# Fitting a nanobody to an AraC-type DNA-binding protein

How do you cover a surface that is both oily and charged? This site on an AraC-type DNA-binding protein from *Pedobacter africanus* is mostly helical, with leucines and phenylalanines scattered among lysines and glutamates. A binder has to bury nonpolar surface without leaving charges cut off from water and unpaired.

All structures and changes in binding described here are computed, not measured.

Target sequence: MENYIPPDWKMMNRLQELIEGNFREKHDLQFYCGALGITIRRLNKVTRFYFKKTLYELLQDRIHKEAVFLLSETTMTAKEICYELGVCDPAHFTRSFTLMEGVTPSEFRNVRRKLINNAVST

Starting nanobody: QVQLQESGGGLVQAGGSLRLSCAASGSISDLDTLGWYRQAPGKQRELVAVIEGSTTAYADSVKGRFTISRDNAKNTVYLQMDSLRPEDTAVYYCNAKRFDLGYYRYWGQGTQVTVSS

Here is the predicted structure of the unmutated complex.
């Protein structure tokens, strides 16, 4: 059995489903580890192999993807988005978003709304 | 893993034109968003232009003067800059994004554009 180790891609599909269904409310990494029946150390080994990221990073990325969506598709303030996603205070959200996107949430929204409007018009 | 390399920057007189290129080491057809950013000394970085599929958008400060485009066969993103002004002087960065389970962002190293009067 040591010469054959089955792929962990079924576990990664299950992880993806867990993140998608829970990212707004379940920020504790032990929730995901418990649901998969695996330690965080072993889970991070698998996620780094498949995604080059830890569980924490994948969860934060999904939360960030939702922040991008809400900035693009709604008029929600940074404060409202922060609380919708169960994340830290609005000032921390703004700093983290700016580090990830290279521009402030305000600037990001301004250009993204133009992109969305142009897709509908054309 | 995508690597981005900008080229085409330099010194140009006001009213002139410059074309920036951003060559990617992998297929850009797999990338969700491609864009150009710029940062002048002492200023915040700003998003200049973005393309998703065939749809484009621009910052108000460059609309009508700049055009973003892509050539998927050459894995290259372009920024055509016309009617250049001294306030367009900045380092210009190519950026690409892919949303999957993870969020993958790729930045070029930047190319200097200097517009003299």
């Amino acid at each position: 059995m040591e010469n054959y180790i089955p792929p962990d891609w079924k576990m990664m599909n299950r992880l993806q489903e867990l993140i998608e269904g829970n990212f707004r409310e379940k920020h504790d990494l032990q929730f995901y580890c418990g649901a998969l029946g695996i330690t965080i150390r072993r889970l991070n080994k698998v996620t780094r192999f498949y995604f080059k990221k830890t569980l924490y990073e994948l969860l934060q990325d999904r939360i960030h993807k939702e922040a991008v969506f809400l900035l693009s598709e709604t008029t929600m303030t940074a404060k409202e988005i922060c609380y919708e996603l169960g994340v830290c205070d609005p000032a921390h959200f703004t700093r983290s978003f700016t580090l990830m996107e290279g521009v402030t949430p305000s600037e990001f929204r301004n250009v993204r709304r133009k992109l969305i409007n142009n897709a509908v018009s054309t | 893993q995508v690597q981005l390399q900008e080229s085409g920057g330099g010194l140009v007189q006001a009213g002139g034109s410059l074309r920036l290129s951003c060559a990617a080491s992998g297929s850009i057809s797999d990338l969700d968003t491609l864009g150009w950013y710029r940062q002048a000394p002492g200023k915040q970085r700003e998003l200049v232009a973005v393309i998703e599929g065939s749809t484009t958008a621009y910052a108000d400060s460059v609309k009508g003067r700049f055009t973003i485009s892509r050539d998927n066969a050459k894995n290259t993103v372009y920024l055509q800059m016309d009617s250049l002004r001294p306030e367009d002087t900045a380092v210009y960065y190519c950026n690409a994004k892919r949303f999957d389970l993870g969020y993958y962002r790729y930045w070029g190293q930047g190319t200097q554009v200097t517009v003299s009067s």

Numbering runs sequentially along each chain, not by an antibody scheme. Each trial mutates the working design, the best nanobody so far, in its binding loops, CDR1 to CDR3. Residues belong to the binder unless marked as the target's.

## 1. What does Thr33→Val do?

Thr33, in CDR1, only grazes target Arg112.

Result: Predicted affinity is essentially unchanged, so the starting design stays. Valine grazes the same arginine, suggesting that this position is too peripheral for swapping a hydroxyl for a methyl to matter.

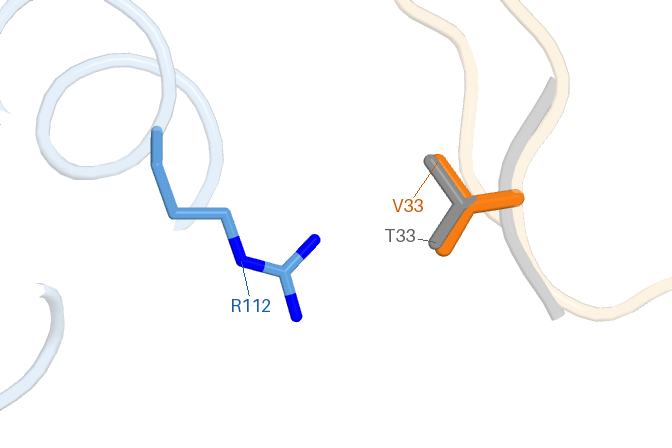
Thr33→Val beside target Arg112, with the old side chain in gray, the new in orange and the target in blue. Throughout, dashed lines are the polar contacts of just the one model drawn; some don't hold up in repeat predictions, and the text doesn't count them.

## 2. What about Thr55→Val with Leu101→Phe?

Thr55, in CDR2, rests against target Leu115, Asn118 and Ala119. Leu101, in CDR3, meets target Gln16, Phe51 and Leu58.

Result: The pair is expected to enhance affinity and enters the working design. Val55 keeps the same neighbors, while Phe101 adds target Leu15 and Ile19. The larger ring plausibly fills this mostly nonpolar patch better, though either mutation could contribute.

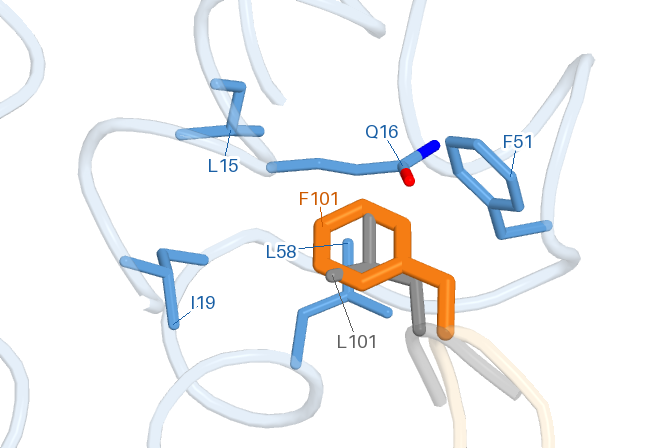
Leu101→Phe among target Leu15, Gln16, Ile19, Phe51 and Leu58.

## 3. How do Thr56→Val, Lys97→His and Phe101→Ser fare?

In CDR2, Thr56 makes a backbone hydrogen bond to target Asn118. In CDR3, Lys97 forms a salt bridge with target Glu101, and Phe101 covers the nonpolar patch.

Result: By the model, this variant is far less likely to bind, and it is dropped. Val56 keeps the backbone bond, but His97 loses the salt bridge and Ser101 has no lasting contact. Arg105 now pairs with target Glu101, apparently too little compensation.

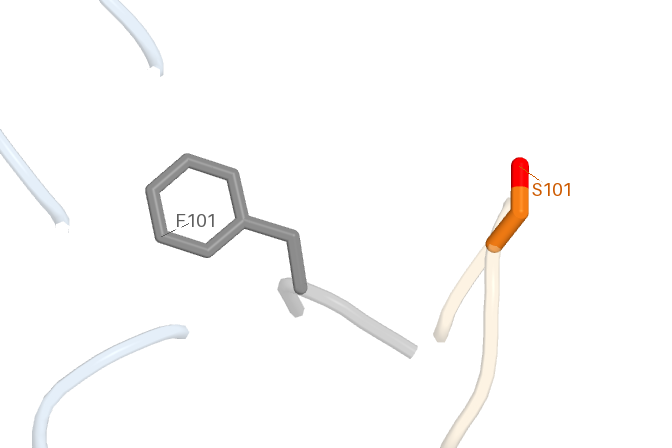
Phe101→Ser, with the old binder overlaid on the new pose and no target residue near enough to draw.

## 4. What follows from Val55→Met and Phe101→Ile?

Val55 touches target Leu115, Asn118 and Ala119, while Phe101 reaches across its patch to target Leu15 and Ile19.

Result: These mutations are expected to reduce affinity sharply, and neither is kept. Met55 loses target Asn118, and Ile101 loses target Leu15 and Ile19. Both replacements are nonpolar, so shape probably matters as well as oiliness.

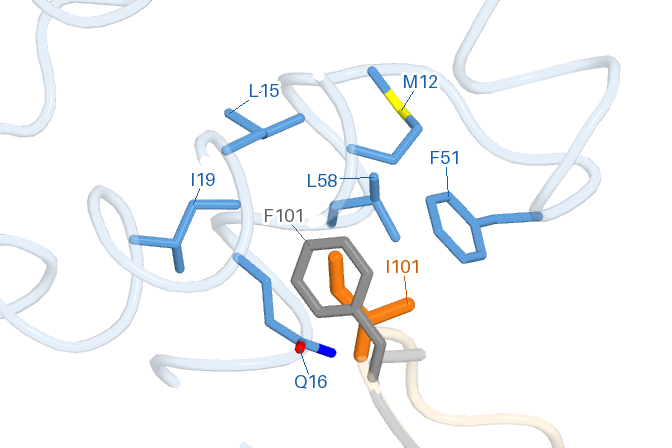
Phe101→Ile with target Met12, Leu15, Gln16, Ile19, Phe51 and Leu58.

## 5. What happens with Gly102→Tyr, Tyr104→Lys and Arg105→Gln?

All lie in CDR3. Gly102 skims target Lys53, Leu58 and Asp61. Tyr104 hydrogen-bonds to the backbone of target Phe51 and leans on target Lys53. Arg105 lies against target Met100 and bonds to its backbone.

Result: Binding becomes much less likely in the model, so the working design stands. Tyr102 bonds to target Gln16 and touches target Phe51 and Leu58, while Phe101 loses target Leu15 and Phe51, as if the rings compete. Lys104 finds no stable partner, and Gln105 keeps only the hydrogen bond.

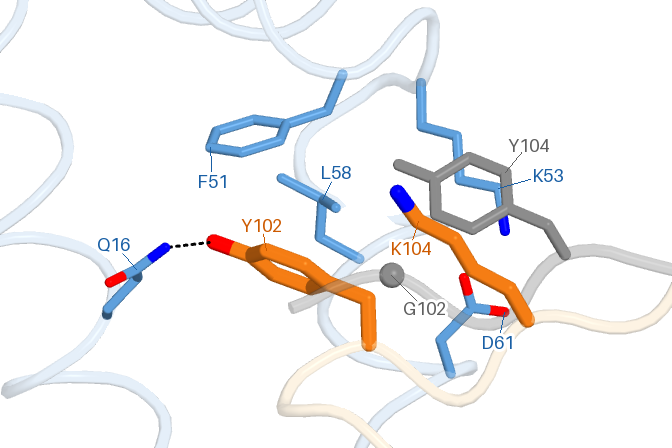
Gly102→Tyr and Tyr104→Lys near target Gln16, Phe51, Lys53, Leu58 and Asp61.

## 6. What do Tyr58→Arg and Gly102→Val change?

Tyr58, in CDR2, makes a backbone hydrogen bond to target Lys114. Gly102 makes only glancing contact.

Result: The pair is expected to reduce affinity and is set aside. Arg58 preserves the backbone bond. Val102 meets target Phe51 and Lys53, but Phe101 loses target Leu15, Tyr103 loses target Met100, and Tyr104 loses its hydrogen bond. A disturbed CDR3 may be the cause, although Arg58 could share the blame.

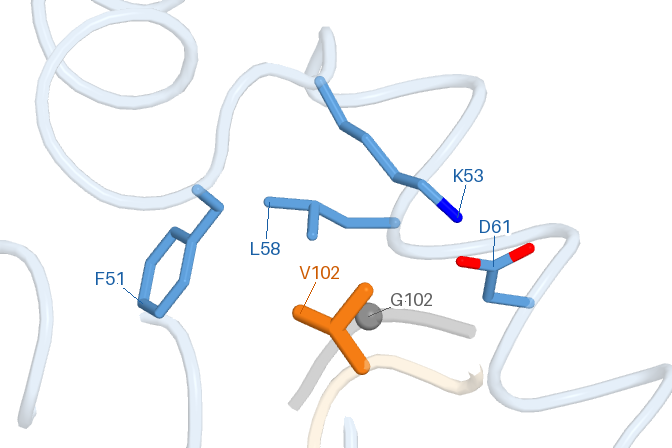
Gly102→Val beside target Phe51, Lys53, Leu58 and Asp61.

## 7. How about Tyr58→Phe with Tyr103→Met?

Tyr58 has its backbone bond to target Lys114. Tyr103, in CDR3, nestles against target Asp61, His64, Met100 and Glu101, hydrogen-bonds to that glutamate, and makes backbone bonds to target Lys53 and Asp61.

Result: A large drop in affinity is predicted, and both mutations are discarded. The backbone bonds survive, but Met103 gives up target Met100 and Glu101 while gaining target Lys65. Losing tyrosine's ring and hydroxyl is a plausible cause, though it is not isolated here.

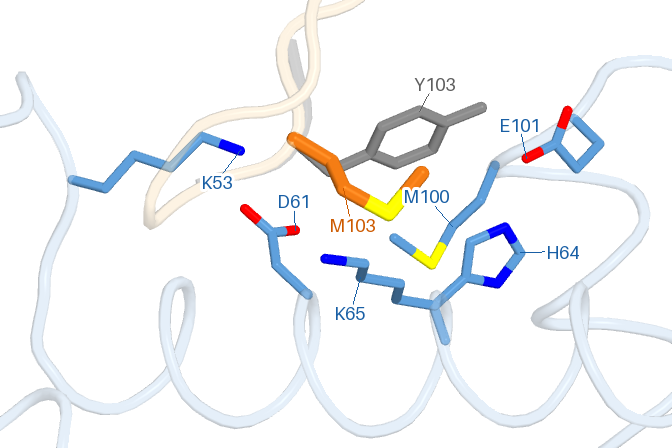
Tyr103→Met among target Lys53, Asp61, His64, Lys65, Met100 and Glu101.

## 8. What is the effect of Ala59→Gln?

Ala59, in CDR2, brushes target Lys114.

Result: The model finds binding about equally likely, and alanine stays. Glutamine also just brushes the lysine, so its extra length seems to find no use.

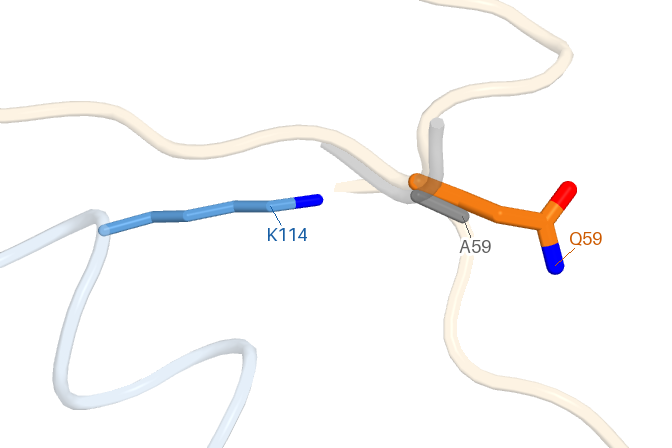
Ala59→Gln beside target Lys114.

## 9. What does Gly102→Ile do?

Gly102, with no side chain, sits just within reach of target Lys53, Leu58 and Asp61.

Result: Isoleucine is expected to reduce affinity, so glycine remains. Ile102 presses against target Phe51, Lys53 and Leu58. However, Phe101 loses target Leu15, and Tyr103 loses target Met100 and its backbone bond to target Lys53. The loop may need glycine's small size or flexibility to seat these neighbors.

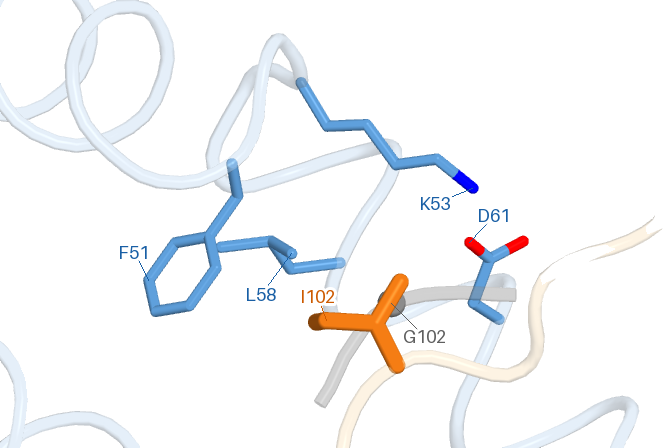
Gly102→Ile with target Phe51, Lys53, Leu58 and Asp61.

## 10. How does Arg105→Ile fare?

Arg105 touches target Met100 and hydrogen-bonds to its backbone.

Result: This variant is more likely to bind, by the model, and becomes the working design. Ile105 keeps the packing without the hydrogen bond, and Tyr103 replaces Phe99 against target Lys65. A compact nonpolar side chain may suit the methionine better than a charged one that is costly to pull from water.

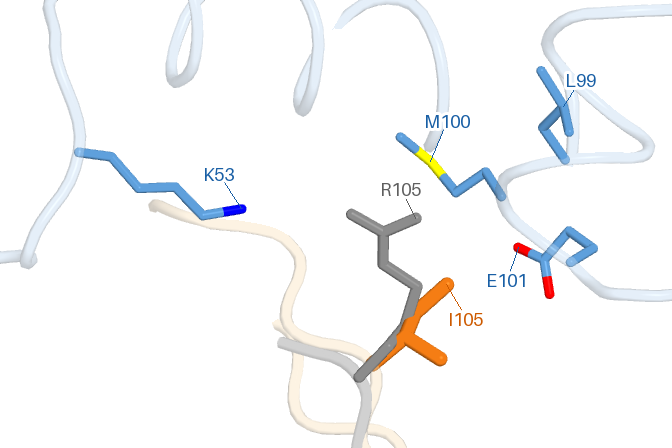
Arg105→Ile near target Lys53, Leu99, Met100 and Glu101.

## 11. What comes of Phe101→Gln and Tyr104→Arg?

Phe101 occupies the nonpolar patch. Tyr104 rests on target Lys53 and bonds to the backbone of target Phe51.

Result: Expected affinity falls steeply, and neither mutation is carried forward. Gln101 makes no persistent contact. Arg104 keeps the hydrogen bond but brings positive charge near target Lys53, and Tyr103 loses its backbone bonds. Lost packing and repulsion probably both contribute.

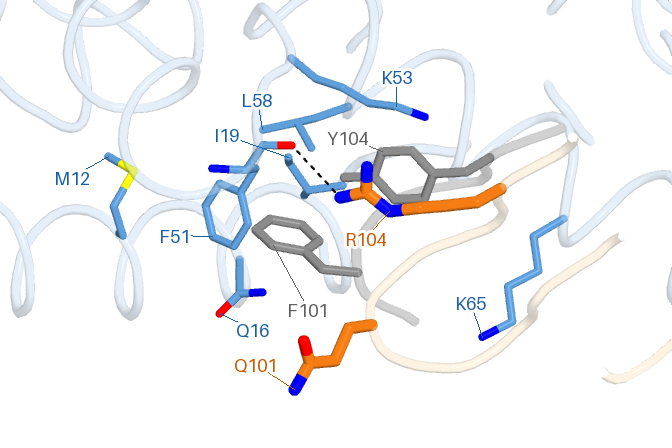
Phe101→Gln and Tyr104→Arg with target residues including Gln16, Ile19, Phe51, Lys53 and Leu58.

## 12. What does Tyr104→Phe change?

This removes only the hydroxyl, through which Tyr104 bonds to the backbone of target Phe51.

Result: The model rates binding less likely, so tyrosine stays. Phe104 lies against target Phe51 and Lys53 but cannot make the hydrogen bond, which suggests that the bond is worth keeping.

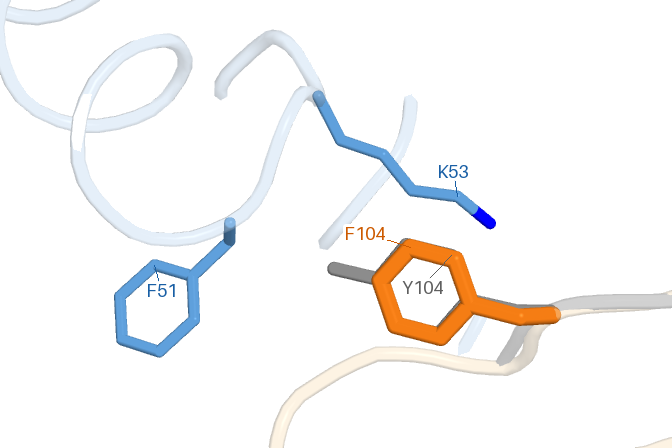
Tyr104→Phe beside target Phe51 and Lys53.

## 13. And what about Tyr104→Gly?

Here the ring that rests on target Lys53 goes along with the hydroxyl.

Result: Glycine is expected to reduce affinity greatly and is rejected. It hardly reaches target Lys53, and although Gly102 gains a backbone bond, Asp100 and Tyr103 lose theirs to target Lys65 and Asp61, respectively. Compared with phenylalanine's milder loss, this suggests that the ring both packs and steadies the loop.

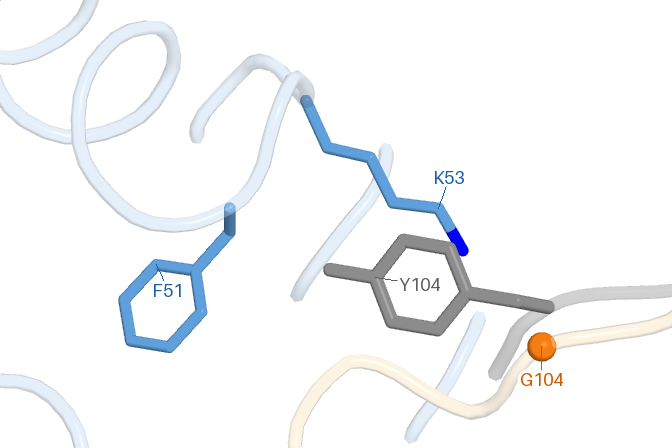
Tyr104→Gly beside target Phe51 and Lys53.

## 14. What do Leu31→Met, Phe99→Ile and Asp100→Gly do together?

Leu31, in CDR1, has no regular target contact. In CDR3, Phe99 now only grazes target Lys65, to which Asp100 makes a backbone hydrogen bond.

Result: The set is expected to enhance affinity and joins the working design. Ile99 settles against target Lys65, Gly100 keeps the backbone bond, and Met31 still has no steady partner. Closer packing or a freer loop may help, but no single mutation can be credited.

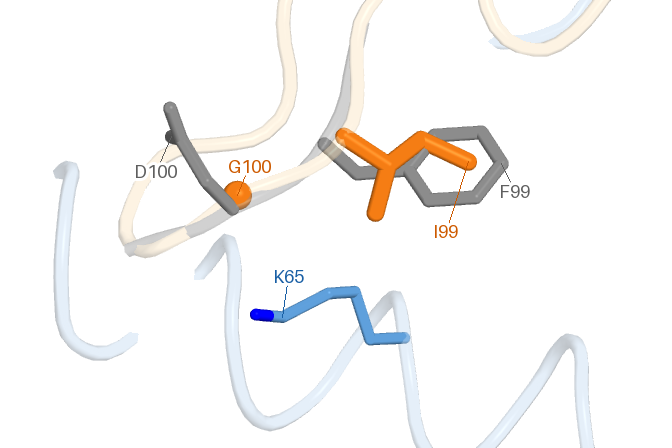
Asp100→Gly and Phe99→Ile around target Lys65.

## 15. What happens with Tyr103→Ile?

Tyr103 now contacts target Asp61, His64, Lys65, Met100 and Glu101, with a hydrogen bond to the glutamate.

Result: By the model, the variant is less likely to bind, and Tyr103 is retained. Isoleucine preserves the backbone bonds and most of the packing but, like methionine earlier, loses target Glu101. That interaction is probably part of tyrosine's advantage.

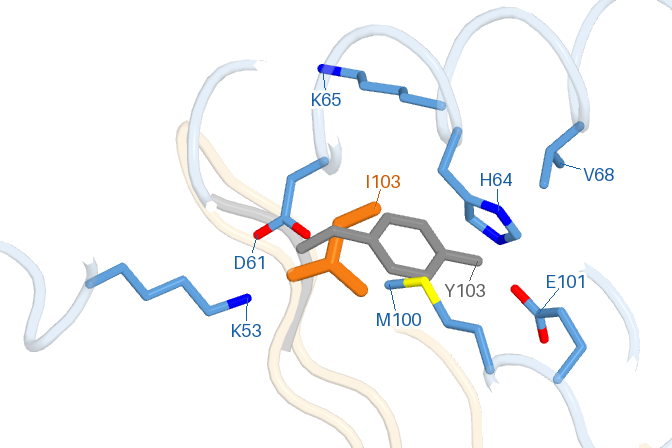
Tyr103→Ile among target Lys53, Asp61, His64, Lys65, Val68, Met100 and Glu101.

## 16. How do Ala57→Thr and Gly102→Ser fare?

Ala57, in CDR2, sits against target Lys114 and Leu115. Gly102 lightly touches target Leu58 and Asp61.

Result: Reduced affinity is expected, and the pair is not adopted. Thr57 keeps the same neighbors, and Ser102 adds hydrogen bonds to target Lys53 and Asp61. The contacts do not explain the decline.

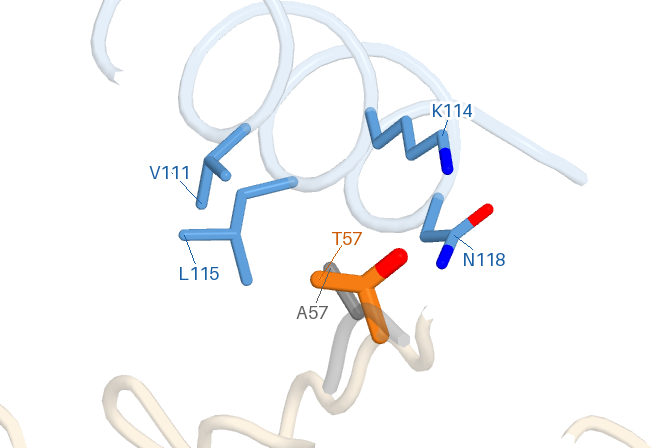
Ala57→Thr near target Val111, Lys114, Leu115 and Asn118.

## What does this target want from a binder?

The best design overall comes from trial 14 and carries Leu31→Met, Thr55→Val, Phe99→Ile, Asp100→Gly, Leu101→Phe and Arg105→Ile. By the model, it is far more likely to bind than the starting nanobody, and its interface is predicted with confidence.

Final nanobody: QVQLQESGGGLVQAGGSLRLSCAASGSISDMDTLGWYRQAPGKQRELVAVIEGSVTAYADSVKGRFTISRDNAKNTVYLQMDSLRPEDTAVYYCNAKRIGFGYYIYWGQGTQVTVSS

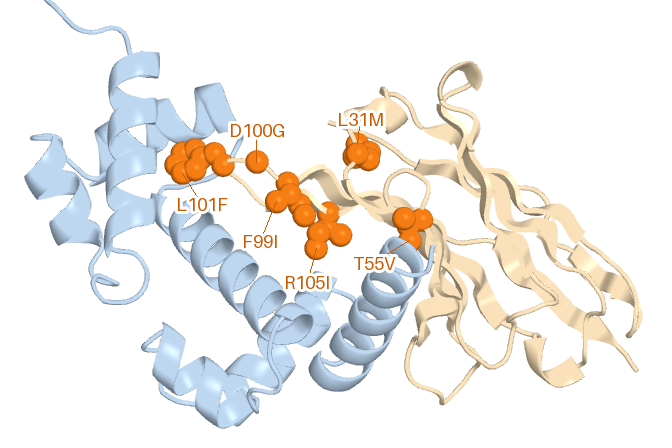
The final complex, with the target in pale blue, the binder in pale orange and side chains that differ from the start as orange spheres.

The predictions favor three aromatic residues in CDR3. Phe101 spans the patch formed by target Leu15, Gln16, Ile19, Phe51 and Leu58. Tyr103 and Tyr104 each combine ring packing with a hydrogen bond, to target Glu101 and the backbone of target Phe51, respectively. Nearby, nonpolar Ile105 is preferred over arginine against target Met100.

The favored design also sets Ile99 against target Lys65, gathers Val50, Val55 and Ala57 around target Leu115, and lays framework residues Tyr37, Arg45, Leu47 and Trp107 over target Gly102, Val103 and Val111. Glu52, Asp60 and Lys97 pair with target Arg112, Lys114 and Glu101, respectively. None of these binder positions is tested alone.

The predictions argue against smaller or polar replacements for Phe101, against losing the ring or hydroxyl of Tyr103 or Tyr104, and, more tentatively, against positive charge beside target Lys53. They also favor leaving binder Gly102 alone: every variant with a side chain there gains local contacts, yet is predicted to bind less well.